Researcher: The target is a BadM/Rrf2 family transcriptional regulator from Tenacibaculum: MLSKKTKYGLKALTFIAKQEKGMMVQIATIAESENISHKFLESILLTLRKSGVLGAKKGKGGGYYMLKDPSDIKMTDIIRTLEGPIAMLPCVSLNYYEKCSDCPDEDSCSVHKLMIQVRDNTLQVLRNNTLADLV

The starting nanobody, numbered sequentially along its chain, is: EVQLQESGGGLVQAGGSLRLSCAASGSISSRYNVGWYRQAPGKQREVVAVITNGGITNYVDSVKGRFTISRDNAKNTVYLQMNSLKPEDTAVYYCNVYRYYGREDREWGKGTLVTVSS

A model of the two together, with the target as the first chain:
Amino acid sequence: MLSKKTKYGLKALTFIAKQEKGMMVQIATIAESENISHKFLESILLTLRKSGVLGAKKGKGGGYYMLKDPSDIKMTDIIRTLEGPIAMLPCVSLNYYEKCSDCPDEDSCSVHKLMIQVRDNTLQVLRNNTLADLV
Amino acid sequence: EVQLQESGGGLVQAGGSLRLSCAASGSISSRYNVGWYRQAPGKQREVVAVITNGGITNYVDSVKGRFTISRDNAKNTVYLQMNSLKPEDTAVYYCNVYRYYGREDREWGKGTLVTVSS
């Protein structure tokens, strides 16, 4: 399951992506509109800014804005930034593989085989969609 | 595509008010965000105000508190109420639709001229 952090991050991104070029969006506006605590939203927006998805301008007239065109932002990139590994189990993670401590043989594990299929289908959907598809 | 027509411009004294209208040929409420833009002589066209398909508004600082964007979905019309007008608000005003983060290759109408005299 996706975390609330990832859900709220996607809601914040779509909110900002609907603004026009040259306009900024303040944290308070997003928090009120999307019913997200200001402090939690602040940490989410900072993560997205550090990843290069969002820009920020301080001071009067400042706020958050899209740094990349929404059509250039793959859903896999957003999910990996906010959630981390896309796999449901460590033993099927492409980027953060860990052997399950209670699995004696991955090659014969039916759970492992099923979860690879879940991962691959999930990746196919996420790779074929961008932030522009959500707006 | 959606066809747009701006109206309501004119000559007004500083401190006065005008209401601009943006009439659309089709439904804009469920698919499109709408923006008002202006272009003063010798300057680039700039965004003034937007209203999203969900009804969220945003304004540039120079008009915040003086201008109000609104929409009437029954009439497929978006309005810009301009109060406390200043000579620097003199421009041709345009409306346009967008889905996300403004695209450069949009088609623009003739606009409506607003002249604010001192």

Modeller: All structures and binding outcomes here are computed from models of the complex, not measured.

Researcher: The first variant swaps V50->L, N53->W and N58->R in the binder's CDR2, and Y100->F in CDR3. Is predicted binding up, down or flat?

Modeller: Sharply down, with no reliable pose. Originally V50 rests on target M23, N53 hydrogen-bonds to target K18, N58 bonds to target Q19 and M24, and Y100 lies against target P70, A132 and V135. No single swap can be blamed.

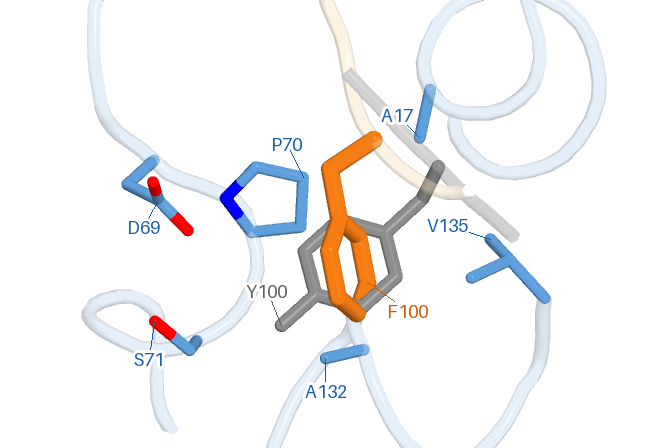
Y100->F near target P70, A132 and V135, with the old side chain gray, the new one orange and target residues blue. In every panel, a dashed line is a polar contact in that particular model; the text goes by what most predictions agree on, which may be fewer bonds.

Researcher: Does Y98->W in CDR3 enhance predicted affinity?

Modeller: No, it is greatly diminished, and the placement becomes uncertain. Y98 hydrogen-bonds to the backbone of target K18 and packs against Q19 and E20. Tryptophan is bulkier and has no hydroxyl, so it may neither fit nor keep that bond.

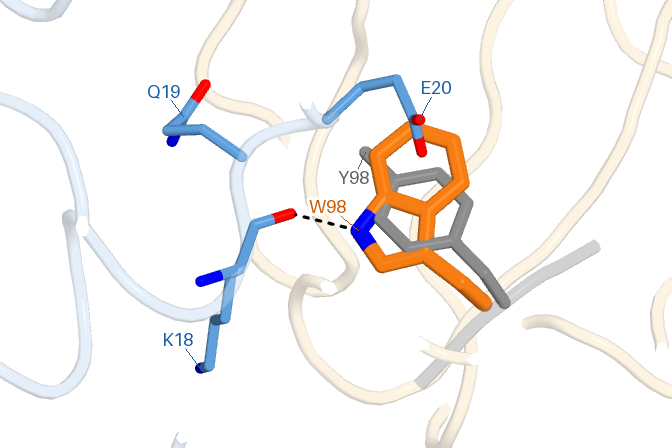
Y98->W beside target K18, Q19 and E20.

Researcher: Would N53->G, I56->V, Y100->R and Y101->A together bind better or worse in the model?

Modeller: Far worse, without a convincing pose. Glycine cannot make the side-chain bond to target K18, valine offers less to target F15, and both tyrosine rings flanking target P70 are gone. Any of these could matter.

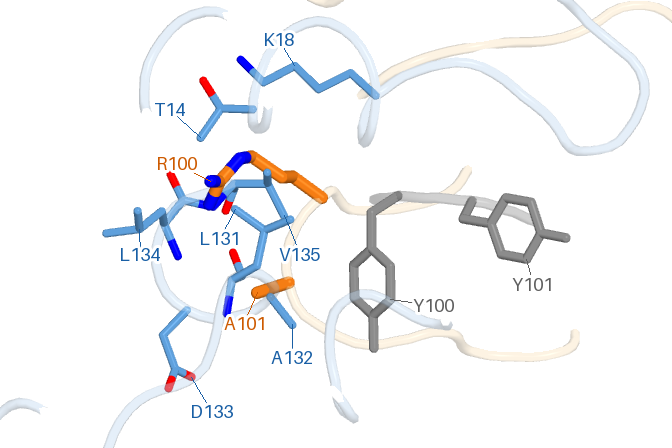
Y101->A and Y100->R laid onto the earlier pose, near target K18, A132 and V135.

Researcher: Which way does V50->M alone move predicted binding?

Modeller: It stays about flat. Valine touches only target M23, while the longer methionine also reaches Q19 and E20, and binder V47 picks up target G22. The extra contact brings no clear gain, so the starting design remains the current lead.

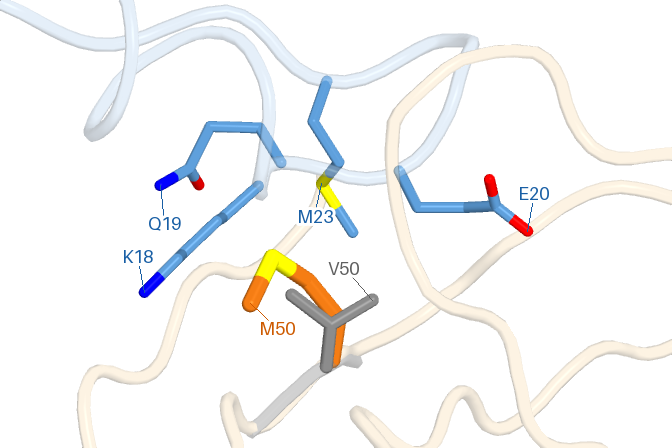
V50->M beside target Q19, E20 and M23.

Researcher: Does V50->M with N53->Y, I56->N and Y101->Q show enhanced affinity in the prediction?

Modeller: Yes, and this variant becomes the current lead. Y101 has a backbone-to-backbone bond with target A17 and packs against K21, M66 and P70. Glutamine keeps all that, touches A17 and E20, and adds hydrogen bonds to the backbone of I16 and Q19. Its flexible amide seems suited to these exposed backbone groups.

In CDR2, N56 still rests on target F15 but now bonds to Q19, Y53 both bonds to and leans on target K18, and M50 has its wider reach. Binder Y98 loses its packing on target Q19. The added hydrogen bonds may explain the gain, but no one swap can take the credit.

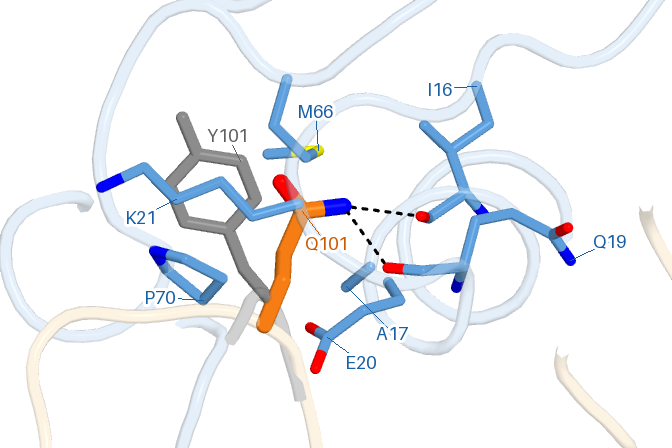
Y101->Q among target I16, A17, Q19, K21 and P70.

Researcher: Is N58->I expected to bind better or worse than the current lead?

Modeller: Much worse, with no settled position on the target. N58 hydrogen-bonds to target Q19 and the M24 backbone while touching M23. Isoleucine is similar in size, but its side chain can make neither bond, which probably explains the loss.

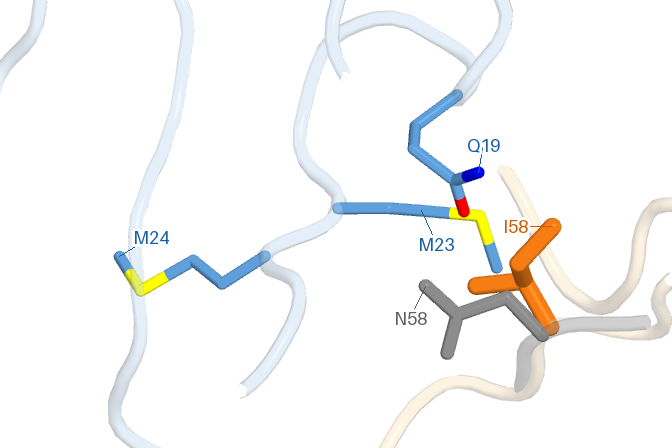
N58->I laid onto the earlier pose, beside target Q19, M23 and M24.

Researcher: Up, down or flat for Y53->F, Y98->A, R103->Y and R106->Y?

Modeller: Predicted binding is far down, and no dependable pose emerges. The swaps at 53 and 98 remove both hydroxyls available to bond with target K18, and the one at 106 removes a salt bridge to target E20. Binder R103 has no steady contact to lose. Their separate effects are unknown.

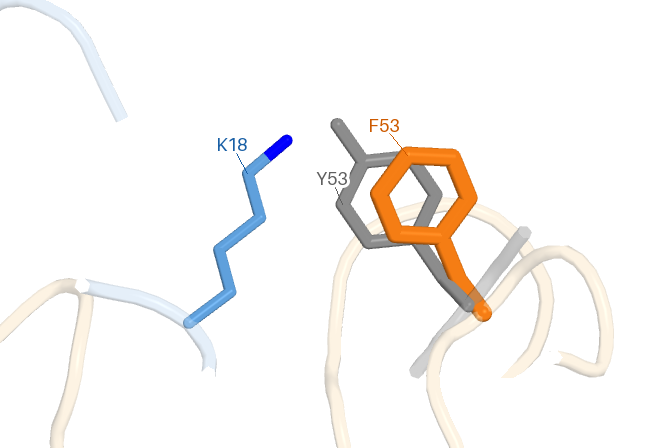
Y53->F laid onto the earlier pose, beside target K18.

Researcher: Do M50->V, Y98->I, Q101->G and G102->A enhance modelled affinity?

Modeller: No, it falls steeply and the docking is unclear. Valine at 50 is tolerated in the starting design, and G102 only grazes target K21 and D69. I would suspect the loss of the Y98 and Q101 side chains, which both bond to target backbone, though neither is isolated here.

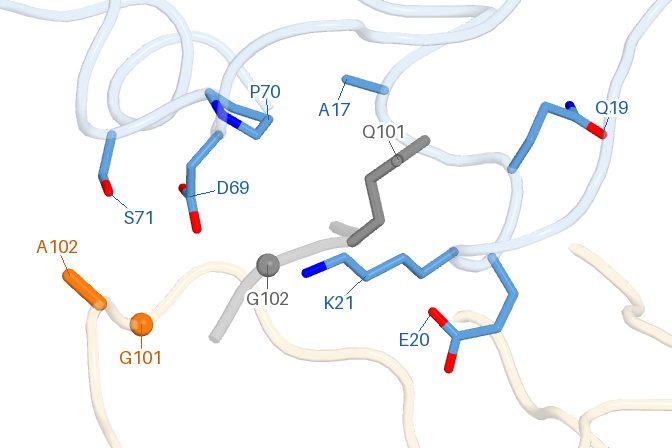
Q101->G and G102->A laid onto the earlier pose, near target A17, K21 and D69.

Researcher: Would Y100->W alone be better or worse?

Modeller: Its predicted binding is far worse, with no trustworthy pose. Y100 covers the largely nonpolar patch of target P70, A132 and V135. Tryptophan would seem to suit that chemistry, so its larger shape may be the problem.

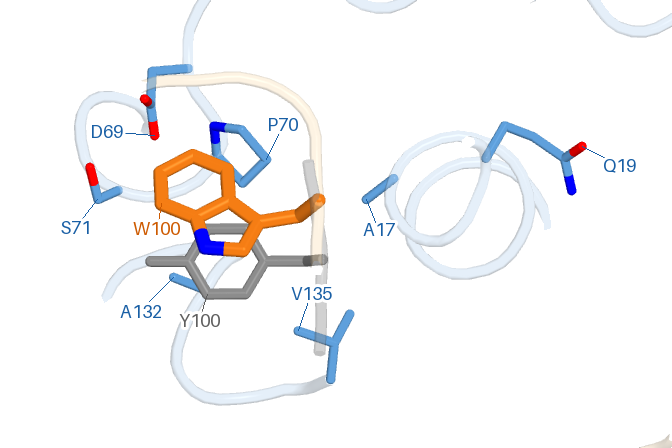
Y100->W laid onto the earlier pose, near target P70, A132 and V135.

Researcher: Where does predicted binding go with Y53->E, Y98->R, G102->A and R106->Y?

Modeller: A long way down, and the model cannot place the binder reliably. In principle glutamate could pair with target K18 and arginine with target E20. But the variant gives up Y98's bond to the target backbone and R106's existing salt bridge, and the new charges evidently do not rescue it.

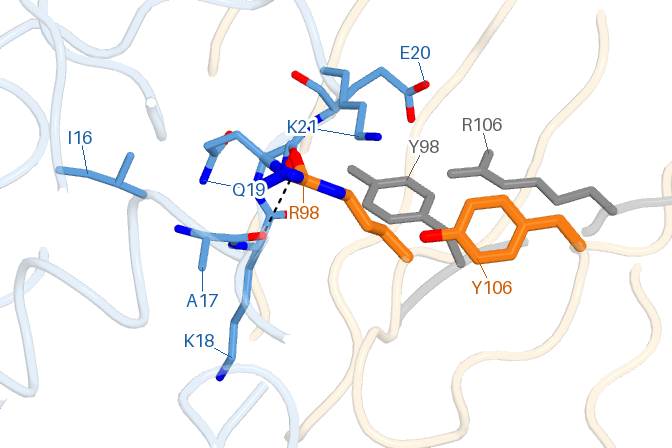
Y98->R and R106->Y near target K18, Q19 and E20.

Researcher: Does Y100->L raise predicted affinity?

Modeller: No, it drops heavily, with the pose left in doubt. Leucine is hydrophobic but lacks tyrosine's flat ring and reach. Since tryptophan also fares badly, the patch around target P70 seems to need a particular shape as well as a nonpolar surface.

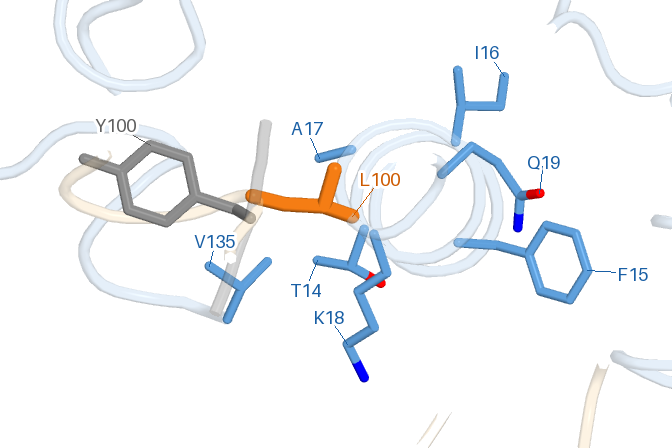
Y100->L laid onto the earlier pose, near target A17, K18 and V135.

Researcher: Better or worse with R99->H, Y100->F, G102->Y and R106->E, all in CDR3?

Modeller: Far worse in the prediction, with no clear binding mode. In the current lead, R99 bonds to the backbone of target V135, which the shorter histidine may not reach. Position 100 loses its hydroxyl, 102 gains bulk, and 106 now has the same charge as target E20. Phenylalanine's own effect stays unresolved.

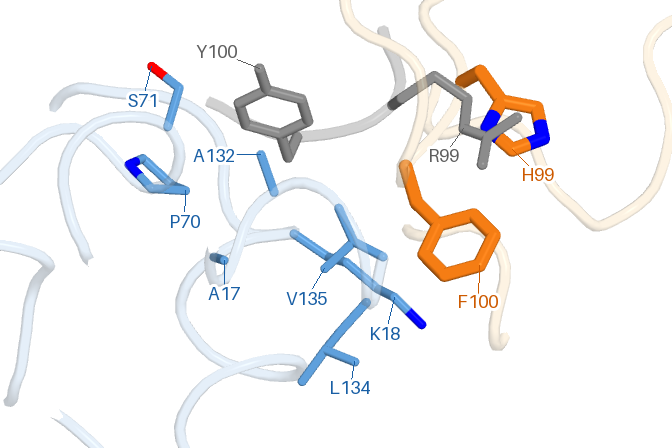
Y100->F and R99->H laid onto the earlier pose, near target P70, A132 and V135.

Researcher: Is predicted binding up, down or flat with Y53->N?

Modeller: Up, making this the current lead. The restored asparagine keeps the hydrogen bond to target K18. The ring's packing disappears, but N33 in the binder's CDR1 now rests against that lysine, perhaps because it has more room. So the earlier gain probably came from the swaps that accompanied tyrosine.

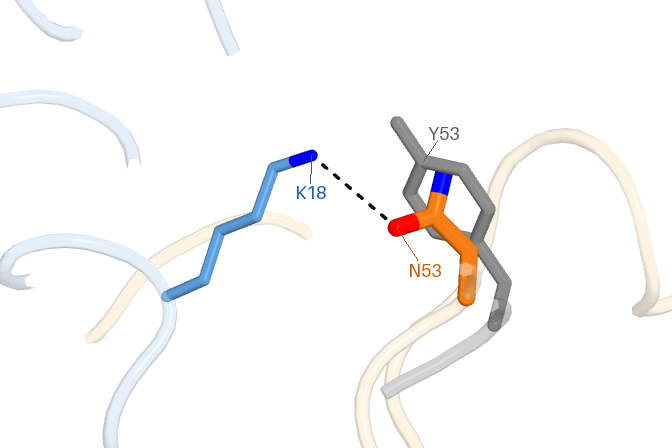
Y53->N beside target K18.

Researcher: Does R106->Y by itself enhance modelled affinity?

Modeller: No, it is strongly diminished. Arginine forms a salt bridge with target E20, whereas the uncharged tyrosine finds no lasting contact. Binder N33 also loses target K18, and binder R99 loses its bond to target V135. The salt bridge may therefore help seat the wider interface.

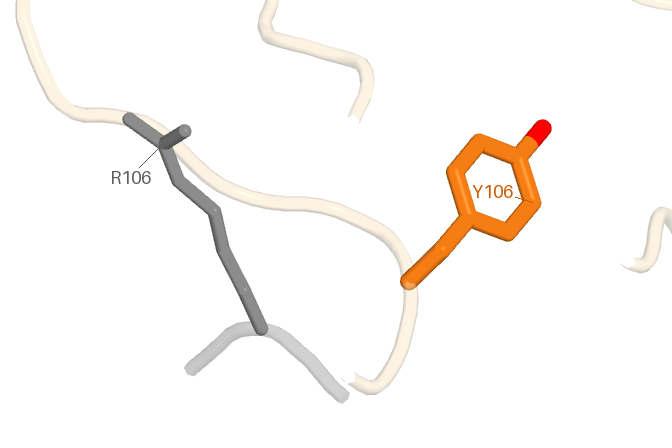
R106->Y with the old binder laid onto the new pose and no target residue close enough to draw.

Researcher: Would M50->H, T52->L, Y100->W and R106->K be predicted to bind better or worse?

Modeller: Much worse, despite some new contacts. H50 keeps methionine's packing and adds bonds to target Q19 and the E20 backbone. L52 settles against target F15 and K18, where threonine hardly touches anything. However, W100 lacks tyrosine's contact with target A17, and K106, though positive, does not hold target E20. Binder N33, N56 and Q101 also lose interactions with target K18, Q19 and I16, respectively. The losses apparently outweigh the gains.

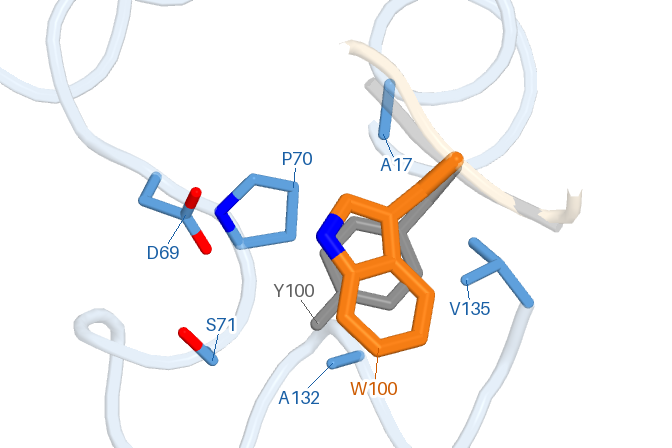
Y100->W near target A17, P70, A132 and V135.

Researcher: Which way does the prediction go for N56->G, Y100->P, R103->D and R106->E?

Modeller: Steeply down, with no credible pose. Aspartate might relieve the repulsion between binder R103 and nearby target K21. But glycine drops N56's contacts with target F15 and Q19, proline replaces the ring at 100, and glutamate could repel target E20. Any benefit at 103 is hidden.

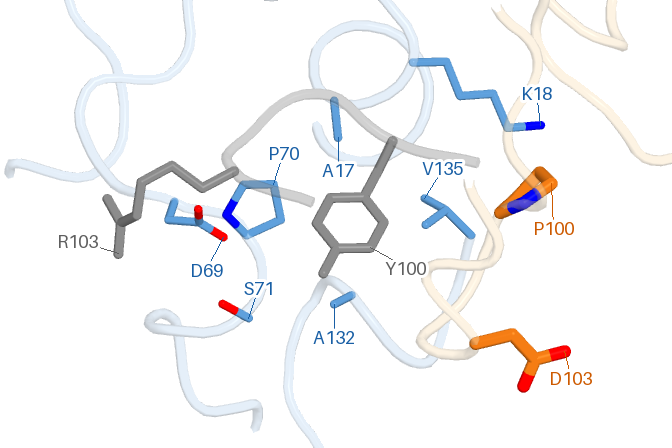
Y100->P and R103->D laid onto the earlier pose, near target A17, P70 and V135.

Researcher: Does N58->V enhance predicted affinity over the current lead?

Modeller: No, it is greatly reduced, and the pose is unreliable. Like isoleucine, valine is branched and nonpolar, and cannot replace asparagine's bonds to target Q19 and the M24 backbone. Both results point to a need for that amide.

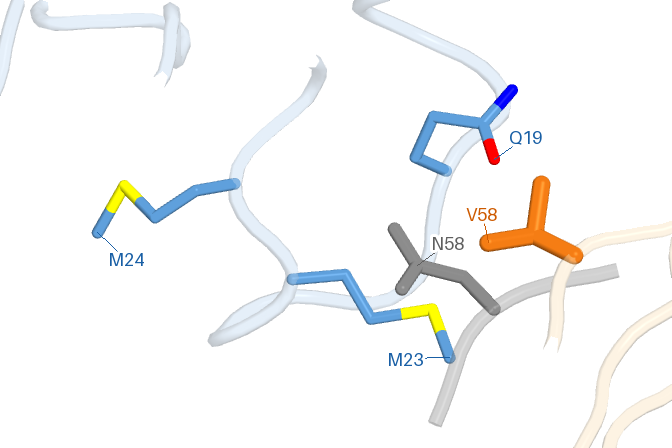
N58->V beside target Q19, M23 and M24.

Researcher: Which design is best overall?

Modeller: The one carrying V50->M, I56->N and Y101->Q: EVQLQESGGGLVQAGGSLRLSCAASGSISSRYNVGWYRQAPGKQREVVAMITNGGNTNYVDSVKGRFTISRDNAKNTVYLQMNSLKPEDTAVYYCNVYRYQGREDREWGKGTLVTVSS

It is predicted to bind far better than the starting design, though confidence in its interface is only moderate.

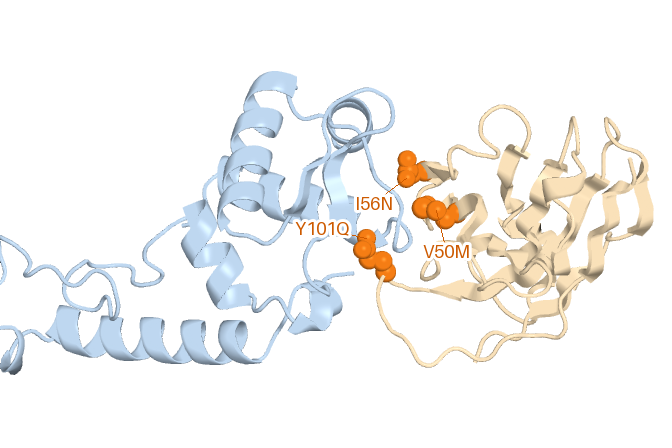
The final complex, with the target pale blue, the binder pale orange and side chains that differ from the start as orange spheres.

Researcher: What does this target want from a binder?

Modeller: The predictions favor well-fitted polar contacts along target residues 15 to 24, at the end of a helix and the loop after it. Single swaps support binder N58 for target Q19 and M24, Y98 for the K18 backbone, R106 for E20, and Y100 for the nonpolar patch of A17, P70, A132 and V135. They also favor asparagine over tyrosine at 53.

Binder M50, N56 and Q101 are supported as a group, with the two amides adding hydrogen bonds. Framework Y37 and V47 also contact target E20, but are never varied.

The predictions argue against branched hydrophobic residues at 58, tryptophan at 98 or 100, leucine at 100, and giving up the arginine at 106. Keeping the existing hydrogen bonds and salt bridge appears to matter more than adding bulk.